Substitutions in a minibinder against a DUF3168 domain-containing protein

The target was a DUF3168 domain-containing protein.

Target sequence: MTIQSEVRAPLATALAGVTASVYQSPPETIIAPACVIVSDSPYMESTLINGAVTKVKINFIISAVVAYNNNAGALDGLEQLCIQILGAMPAGYVVGVVERPTIMNVGTGSFLMSDISVSTYYTQENN

Starting binder sequence: PMELVEQMRRFLATGPSREEALRMFMKLMILFRIFLGDPGISERERREARQAMAEIRRAYDEYAN

Co-folded model of the target and the binder:
Amino acid sequence: MTIQSEVRAPLATALAGVTASVYQSPPETIIAPACVIVSDSPYMESTLINGAVTKVKINFIISAVVAYNNNAGALDGLEQLCIQILGAMPAGYVVGVVERPTIMNVGTGSFLMSDISVSTYYTQENN
Amino acid sequence: PMELVEQMRRFLATGPSREEALRMFMKLMILFRIFLGDPGISERERREARQAMAEIRRAYDEYAN
Repeated sequence: MTIQSEVRAPLATALAGVTASVYQSPPETIIAPACVIVSDSPYMESTLINGAVTKVKINFIISAVVAYNNNAGALDGLEQLCIQILGAMPAGYVVGVVERPTIMNVGTGSFLMSDISVSTYYTQENN
Repeated sequence: PMELVEQMRRFLATGPSREEALRMFMKLMILFRIFLGDPGISERERREARQAMAEIRRAYDEYAN
């Protein structure tokens, strides 16, 4: 078992119903509206030390991104996406804060982005 | 695309916390991946975006270490 199979993929699956493309890790290209699962810092924190088991707290940021058209519709869209993300979080997750939305520009495109801090635990047997 | 490198350098010069620097770095990386997903960009723009991403990563790594 791996963190990808037990943590990242199930999280992306749980989020599949949101009104955005879901990326369990940053891919080469992204299409907005997007829900991107990104490693936080620190990424892992050891919580249990014994010879039989390794248990870590894994910290992620879920970045919500929508196109920004200088209108209230973009903010409403981001707010709805953030609420959908919060409501879809699997059992066993600790959900932190939703950060203030920020307008970001690249080329001729503008995007409204917000980060949501989440964390969970992963346990692997030491064999 | 190179404009974001200058923006990142100016941001880091203000002395942000490591958390603030990480969050800006991650936002910029997501923006470049959105830009690179646009089929209308030229090969020159694509090369510049990849160069900008590398420069921003270098600036972030130097700042955070």

All structures and outcomes described here were computed, and none was measured.

Trial 1. Applied to the starting binder, L22T was predicted to be neutral for binding. In helix 2, leucine had rested against target D40 and S41, while the smaller threonine reached only S41. The starting sequence remained the working design.

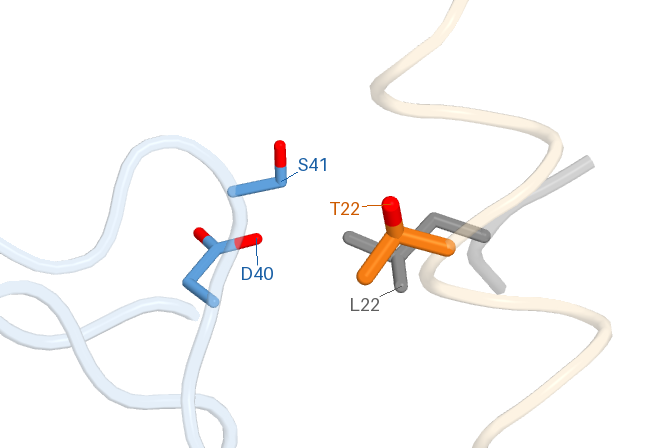
L22T beside target D40 and S41, with the old side chain gray, the new one orange and target residues blue. These views use one predicted model apiece and draw its polar contacts as dashes; the discussion ignores those that don't recur across predictions.

Trial 2. R33T left predicted binding essentially unmoved and was not kept. The helix 2 arginine had lain along the target loop from P26 to I30, hydrogen bonding to its backbone. Threonine touched only target T29 and I30, and the contacts did not explain why this loss was tolerated.

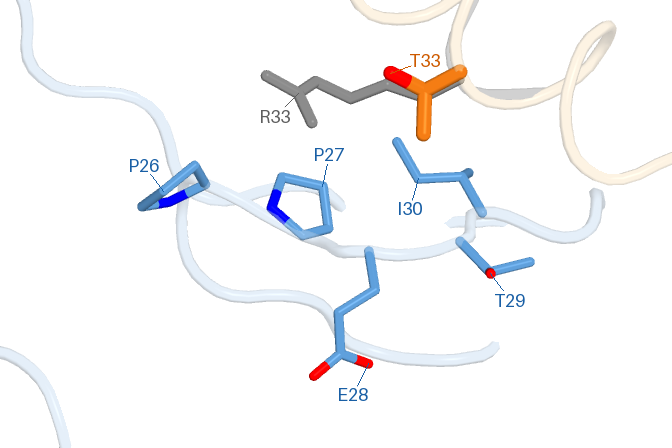
R33T beside target P26, P27, E28, T29 and I30.

Trial 3. The R23V+K27W variant was modelled as a far worse binder than the working design and was dropped. Both helix 2 residues had formed salt bridges with D115 on a target strand. The variant could not be placed reliably; lost charge pairing and the bulk of tryptophan were both plausible causes.

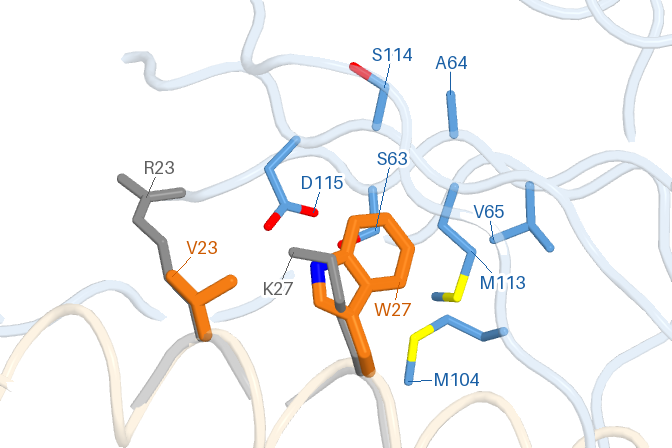
R23V+K27W laid onto the earlier design's pose, near target M104, M113 and D115.

Trial 4. The binder was modified through L4N+E19K, and its predicted affinity rose greatly. In helix 1, N4 replaced packing on target V106 with a hydrogen bond to the target N105 backbone. In helix 2, where glutamate had made no stable contact, K19 formed a salt bridge with target D40 and a hydrogen bond to the target S41 backbone. Either substitution could have driven the gain, and both entered the working design.

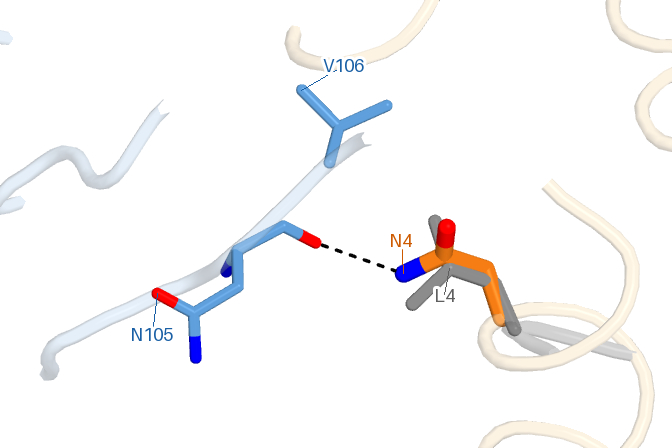
L4N beside target N105 and V106.

Trial 5. Applied to this design, R23N+F35L was predicted to be detrimental and was discarded. R23 had formed salt bridges with target D40 and E99 and a hydrogen bond with target S117, whereas the short, neutral asparagine only grazed the surface. Binder L35 kept the phenylalanine's contact with target V106. This pointed to position 23 without isolating it.

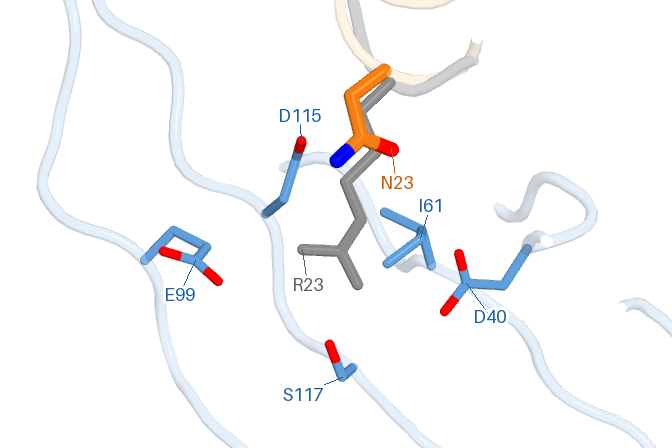
R23N among target D40, I61, E99, D115 and S117.

Trial 6. R23F pushed predicted binding downward, so arginine stayed. Phenylalanine packed against target I61 and E99 but lost the salt bridges and hydrogen bond. A large nonpolar ring probably suited this acidic patch poorly.

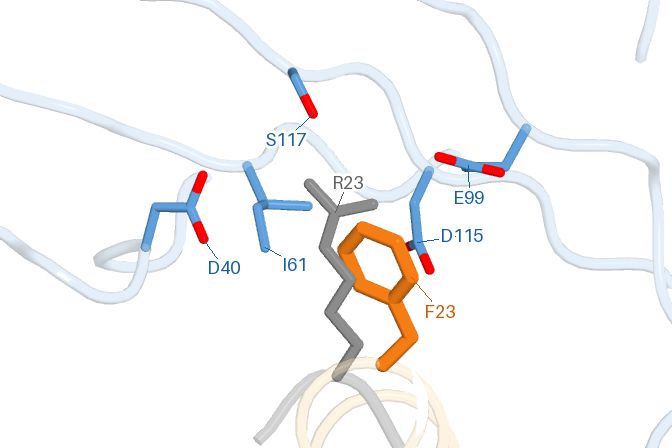
R23F among target D40, I61, E99, D115 and S117.

Trial 7. The I34M variant looked like a worse binder in the predictions and was not kept. Late in helix 2, methionine retained the isoleucine's contacts with target I30 and F111 and added target V65, while binder M26 lost its contact with target V38. The longer, more flexible chain may have fitted this hydrophobic site less well.

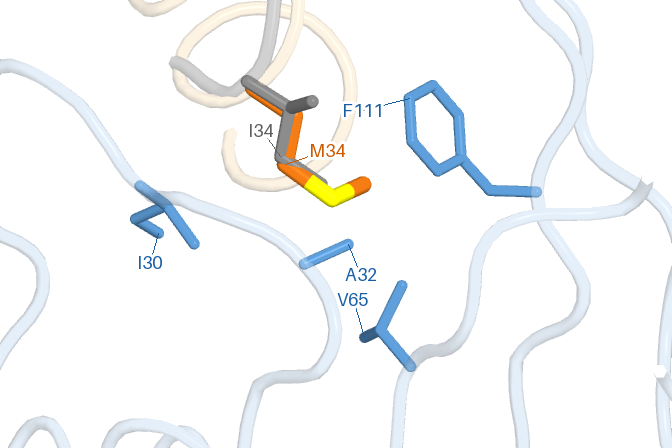
I34M beside target I30, A32, V65 and F111.

Trial 8. With M26H+L31Y, computed affinity fell, and the pair was rejected. In mid-helix 2, H26 kept contact with target V38 and added hydrogen bonds to target S39. Y31 met the same hydrophobic residues as leucine (target M104, V106, F111 and M113), but binder K27 lost its salt bridge to target D115. Crowding by tyrosine was one possible explanation.

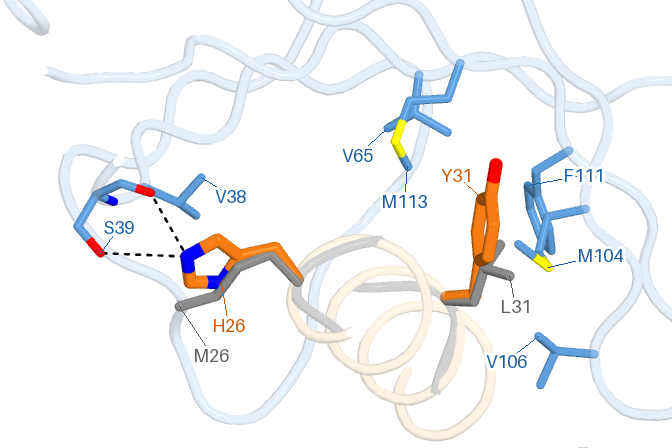
M26H+L31Y near target V38, S39, M104, V106, F111 and M113.

Trial 9. R33Y+G37A was predicted to be neutral for binding and was not carried forward. Tyrosine lost target P26 and the hydrogen bond to target P27 but kept the backbone-to-backbone bond with target I30. Further along helix 2, alanine's methyl group settled against target T29, which glycine had scarcely reached.

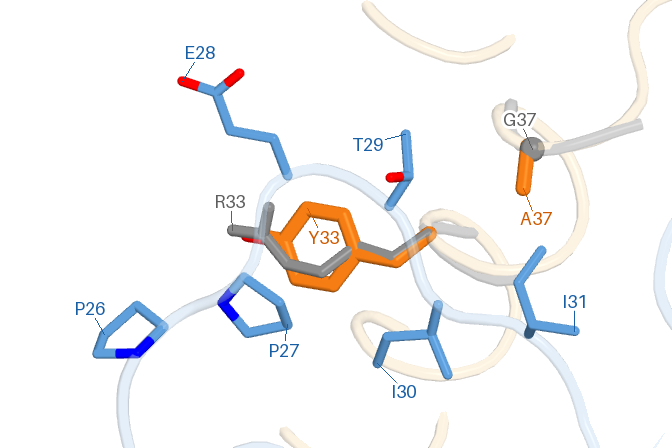
R33Y+G37A along target residues P26 to I31.

Trial 10. L31K drove predicted binding down, and leucine was retained. Lysine still touched target M104 and V106 but lost target F111 and M113, and binder N4, K19 and R23 also lost polar contacts. A charged group was probably unwelcome on these nonpolar strands.

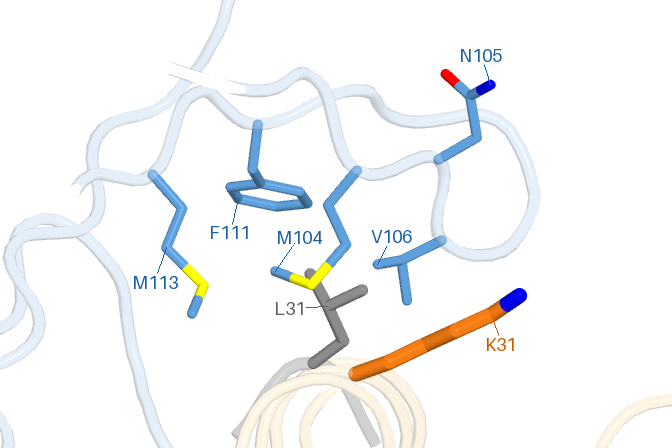
L31K beside target M104, V106, F111 and M113.

Trial 11. The I34K variant was modelled as a far worse binder than the working design and was discarded. Isoleucine had packed against target I30 and F111, whereas no dependable binding mode emerged with lysine. The likely cause was the cost of burying a charge among hydrophobic residues.

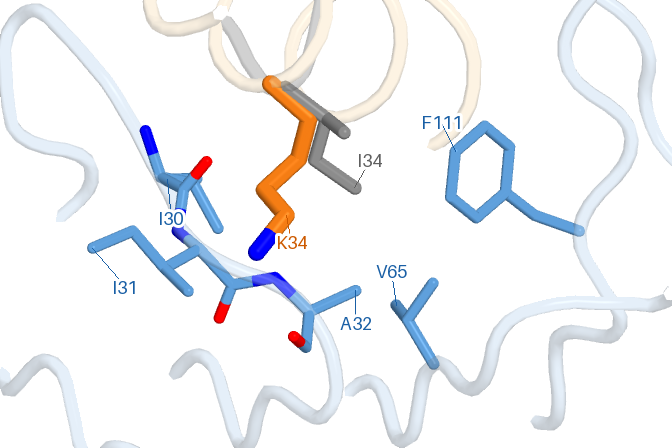
I34K laid onto the earlier design's pose, near target I30, V65 and F111.

Trial 12. When the binder was modified through M24I+I30H, its predicted affinity fell, and neither substitution was kept. In helix 2, position 24 gave up a marginal contact with target M104. Binder H30 kept target V36 and hydrogen bonded to target S63, but lost the isoleucine's packing with target I30 and M113. The new bond may not have repaid the lost hydrophobic contact.

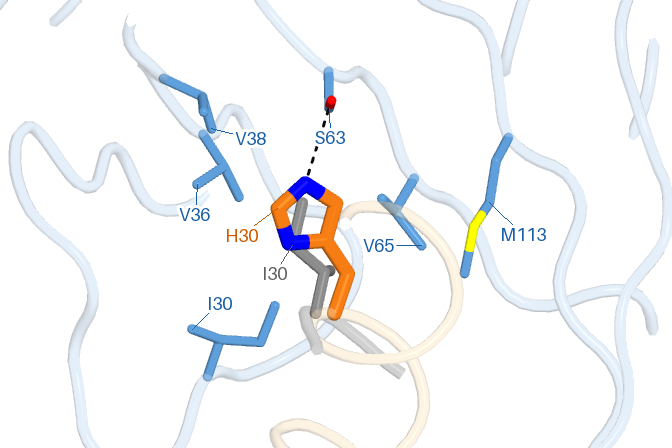
Binder I30H among target I30, V36, S63 and M113.

Trial 13. Applied to the working design, K19H+I34R was predicted to be highly detrimental and was rejected. The variant had no reliable placement. It removed the lysine that paired with target D40 and again put a charge at the position facing target I30 and F111. By analogy with I34K, the arginine alone might have sufficed.

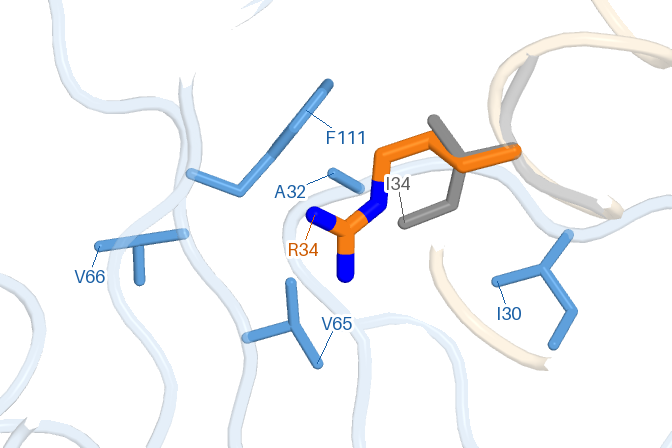
I34R laid onto the earlier design's pose, near target I30, V65 and F111.

Trial 14. R23V+I34L moved predicted binding neither up nor down and was not adopted. Valine gave up the salt bridges to target D40 and E99, while leucine kept target I30 and F111 and added target I31 and A32. Either the added packing offset a loss at position 23, or those salt bridges mattered less than trials 5 and 6 had suggested.

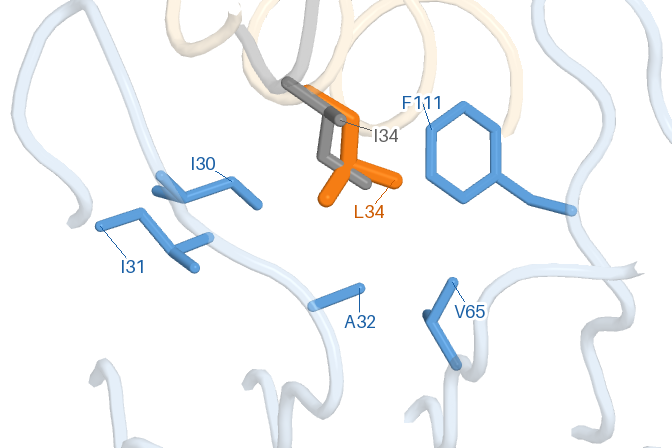
I34L beside target I30, I31, A32 and F111.

Trial 15. The M26N variant looked like a better binder in the predictions and became the working design. Asparagine preserved the contact with target V38 and added a hydrogen bond to the target S39 backbone, although binder R23 lost its bond to target S117. Satisfying a backbone polar group on this strand plausibly explained the gain.

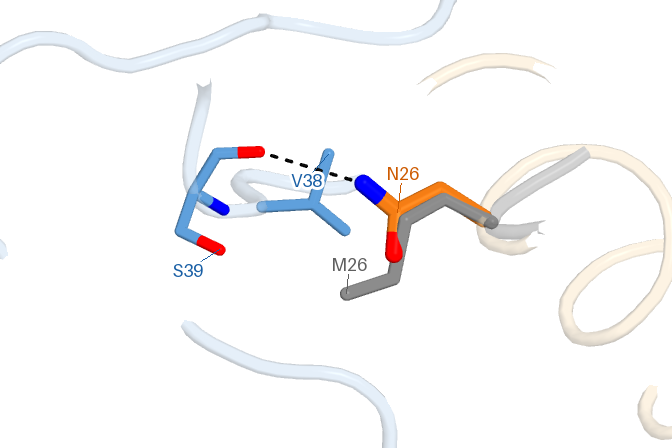
M26N beside target V38 and S39.

Trial 16. With N26H, computed affinity held steady, so asparagine stayed. Histidine reproduced its contacts and made a further hydrogen bond to target S39, without evident benefit. This tolerance suggested that L31Y had been the liability in trial 8.

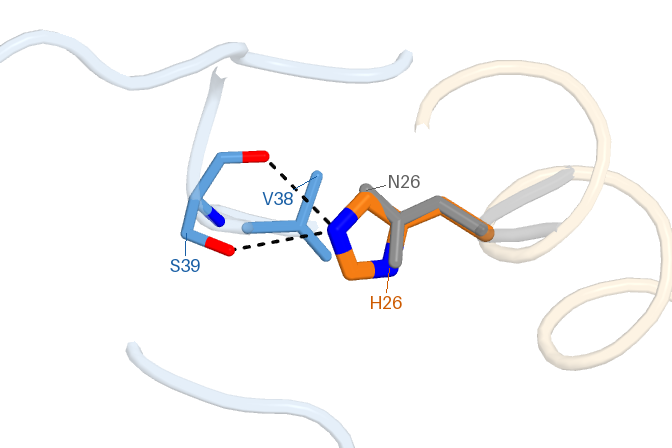
N26H beside target V38 and S39.

Trial 17. K27R was predicted to be neutral for binding, and lysine was retained. Both residues lay against target M113 and paired with target D115, so either long, positive side chain appeared to serve.

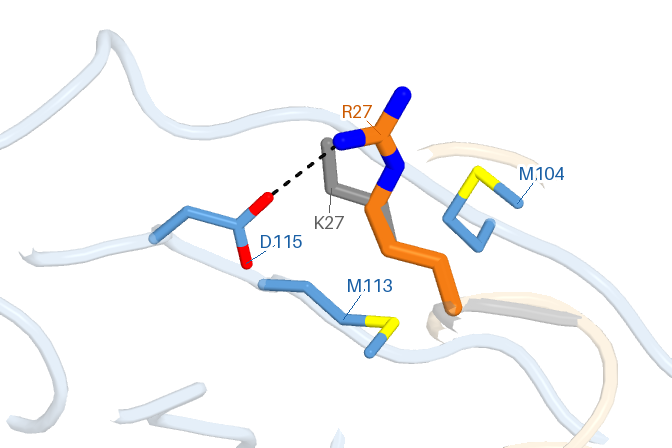
K27R beside target M104, M113 and D115.

Trial 18. L22T+F32L pushed predicted binding upward, and both substitutions joined the working design. Threonine again kept target S41 and lost target D40. In helix 2, L32 only brushed target V106, against which phenylalanine had packed, while binder K27 gained contact with target M104. These changes did not readily explain the improvement. L22T alone had been neutral, hinting at F32L or the combination, but that trial used a different background.

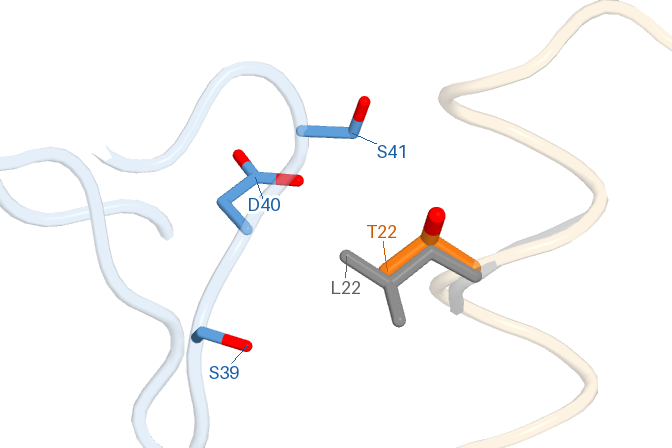
L22T beside target S39, D40 and S41.

The best design overall carried L4N+E19K+L22T+M26N+F32L and was predicted to bind far better than the starting sequence, with a confidently modelled interface.

Final binder sequence: PMENVEQMRRFLATGPSRKEATRMFNKLMILLRIFLGDPGISERERREARQAMAEIRRAYDEYAN

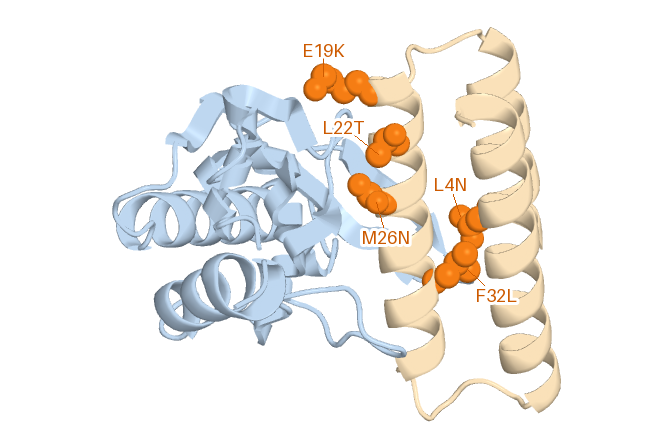
The final complex, with the target pale blue, the binder pale orange and side chains that differ from the start as orange spheres.

For this target, the predictions favored a helix with a hydrophobic center and polar flanks. Binder I30, L31 and I34 covered the surface formed by target I30, V36, V65, M104, V106, F111 and M113, where branched aliphatic side chains fared best. Beside them, the predictions favored positive residues facing the target's acids: binder K19 at target D40, binder R23 at target D40 and E99, and lysine or arginine at position 27 for target D115. Asparagine or histidine at binder position 26 suited the target S39 backbone, and binder N4, tested only with K19, engaged the target N105 backbone. The smaller T22 and L32 were favored as a pair, while position 33 tolerated change despite its extensive contacts.

The predictions most clearly disfavored positive charge in the hydrophobic center, at binder position 31 and especially 34. Methionine at 34 and phenylalanine at 23 were also unfavorable, as were variants with tryptophan at 27, histidine at 30 or tyrosine at 31, although these last three were tested only alongside other substitutions.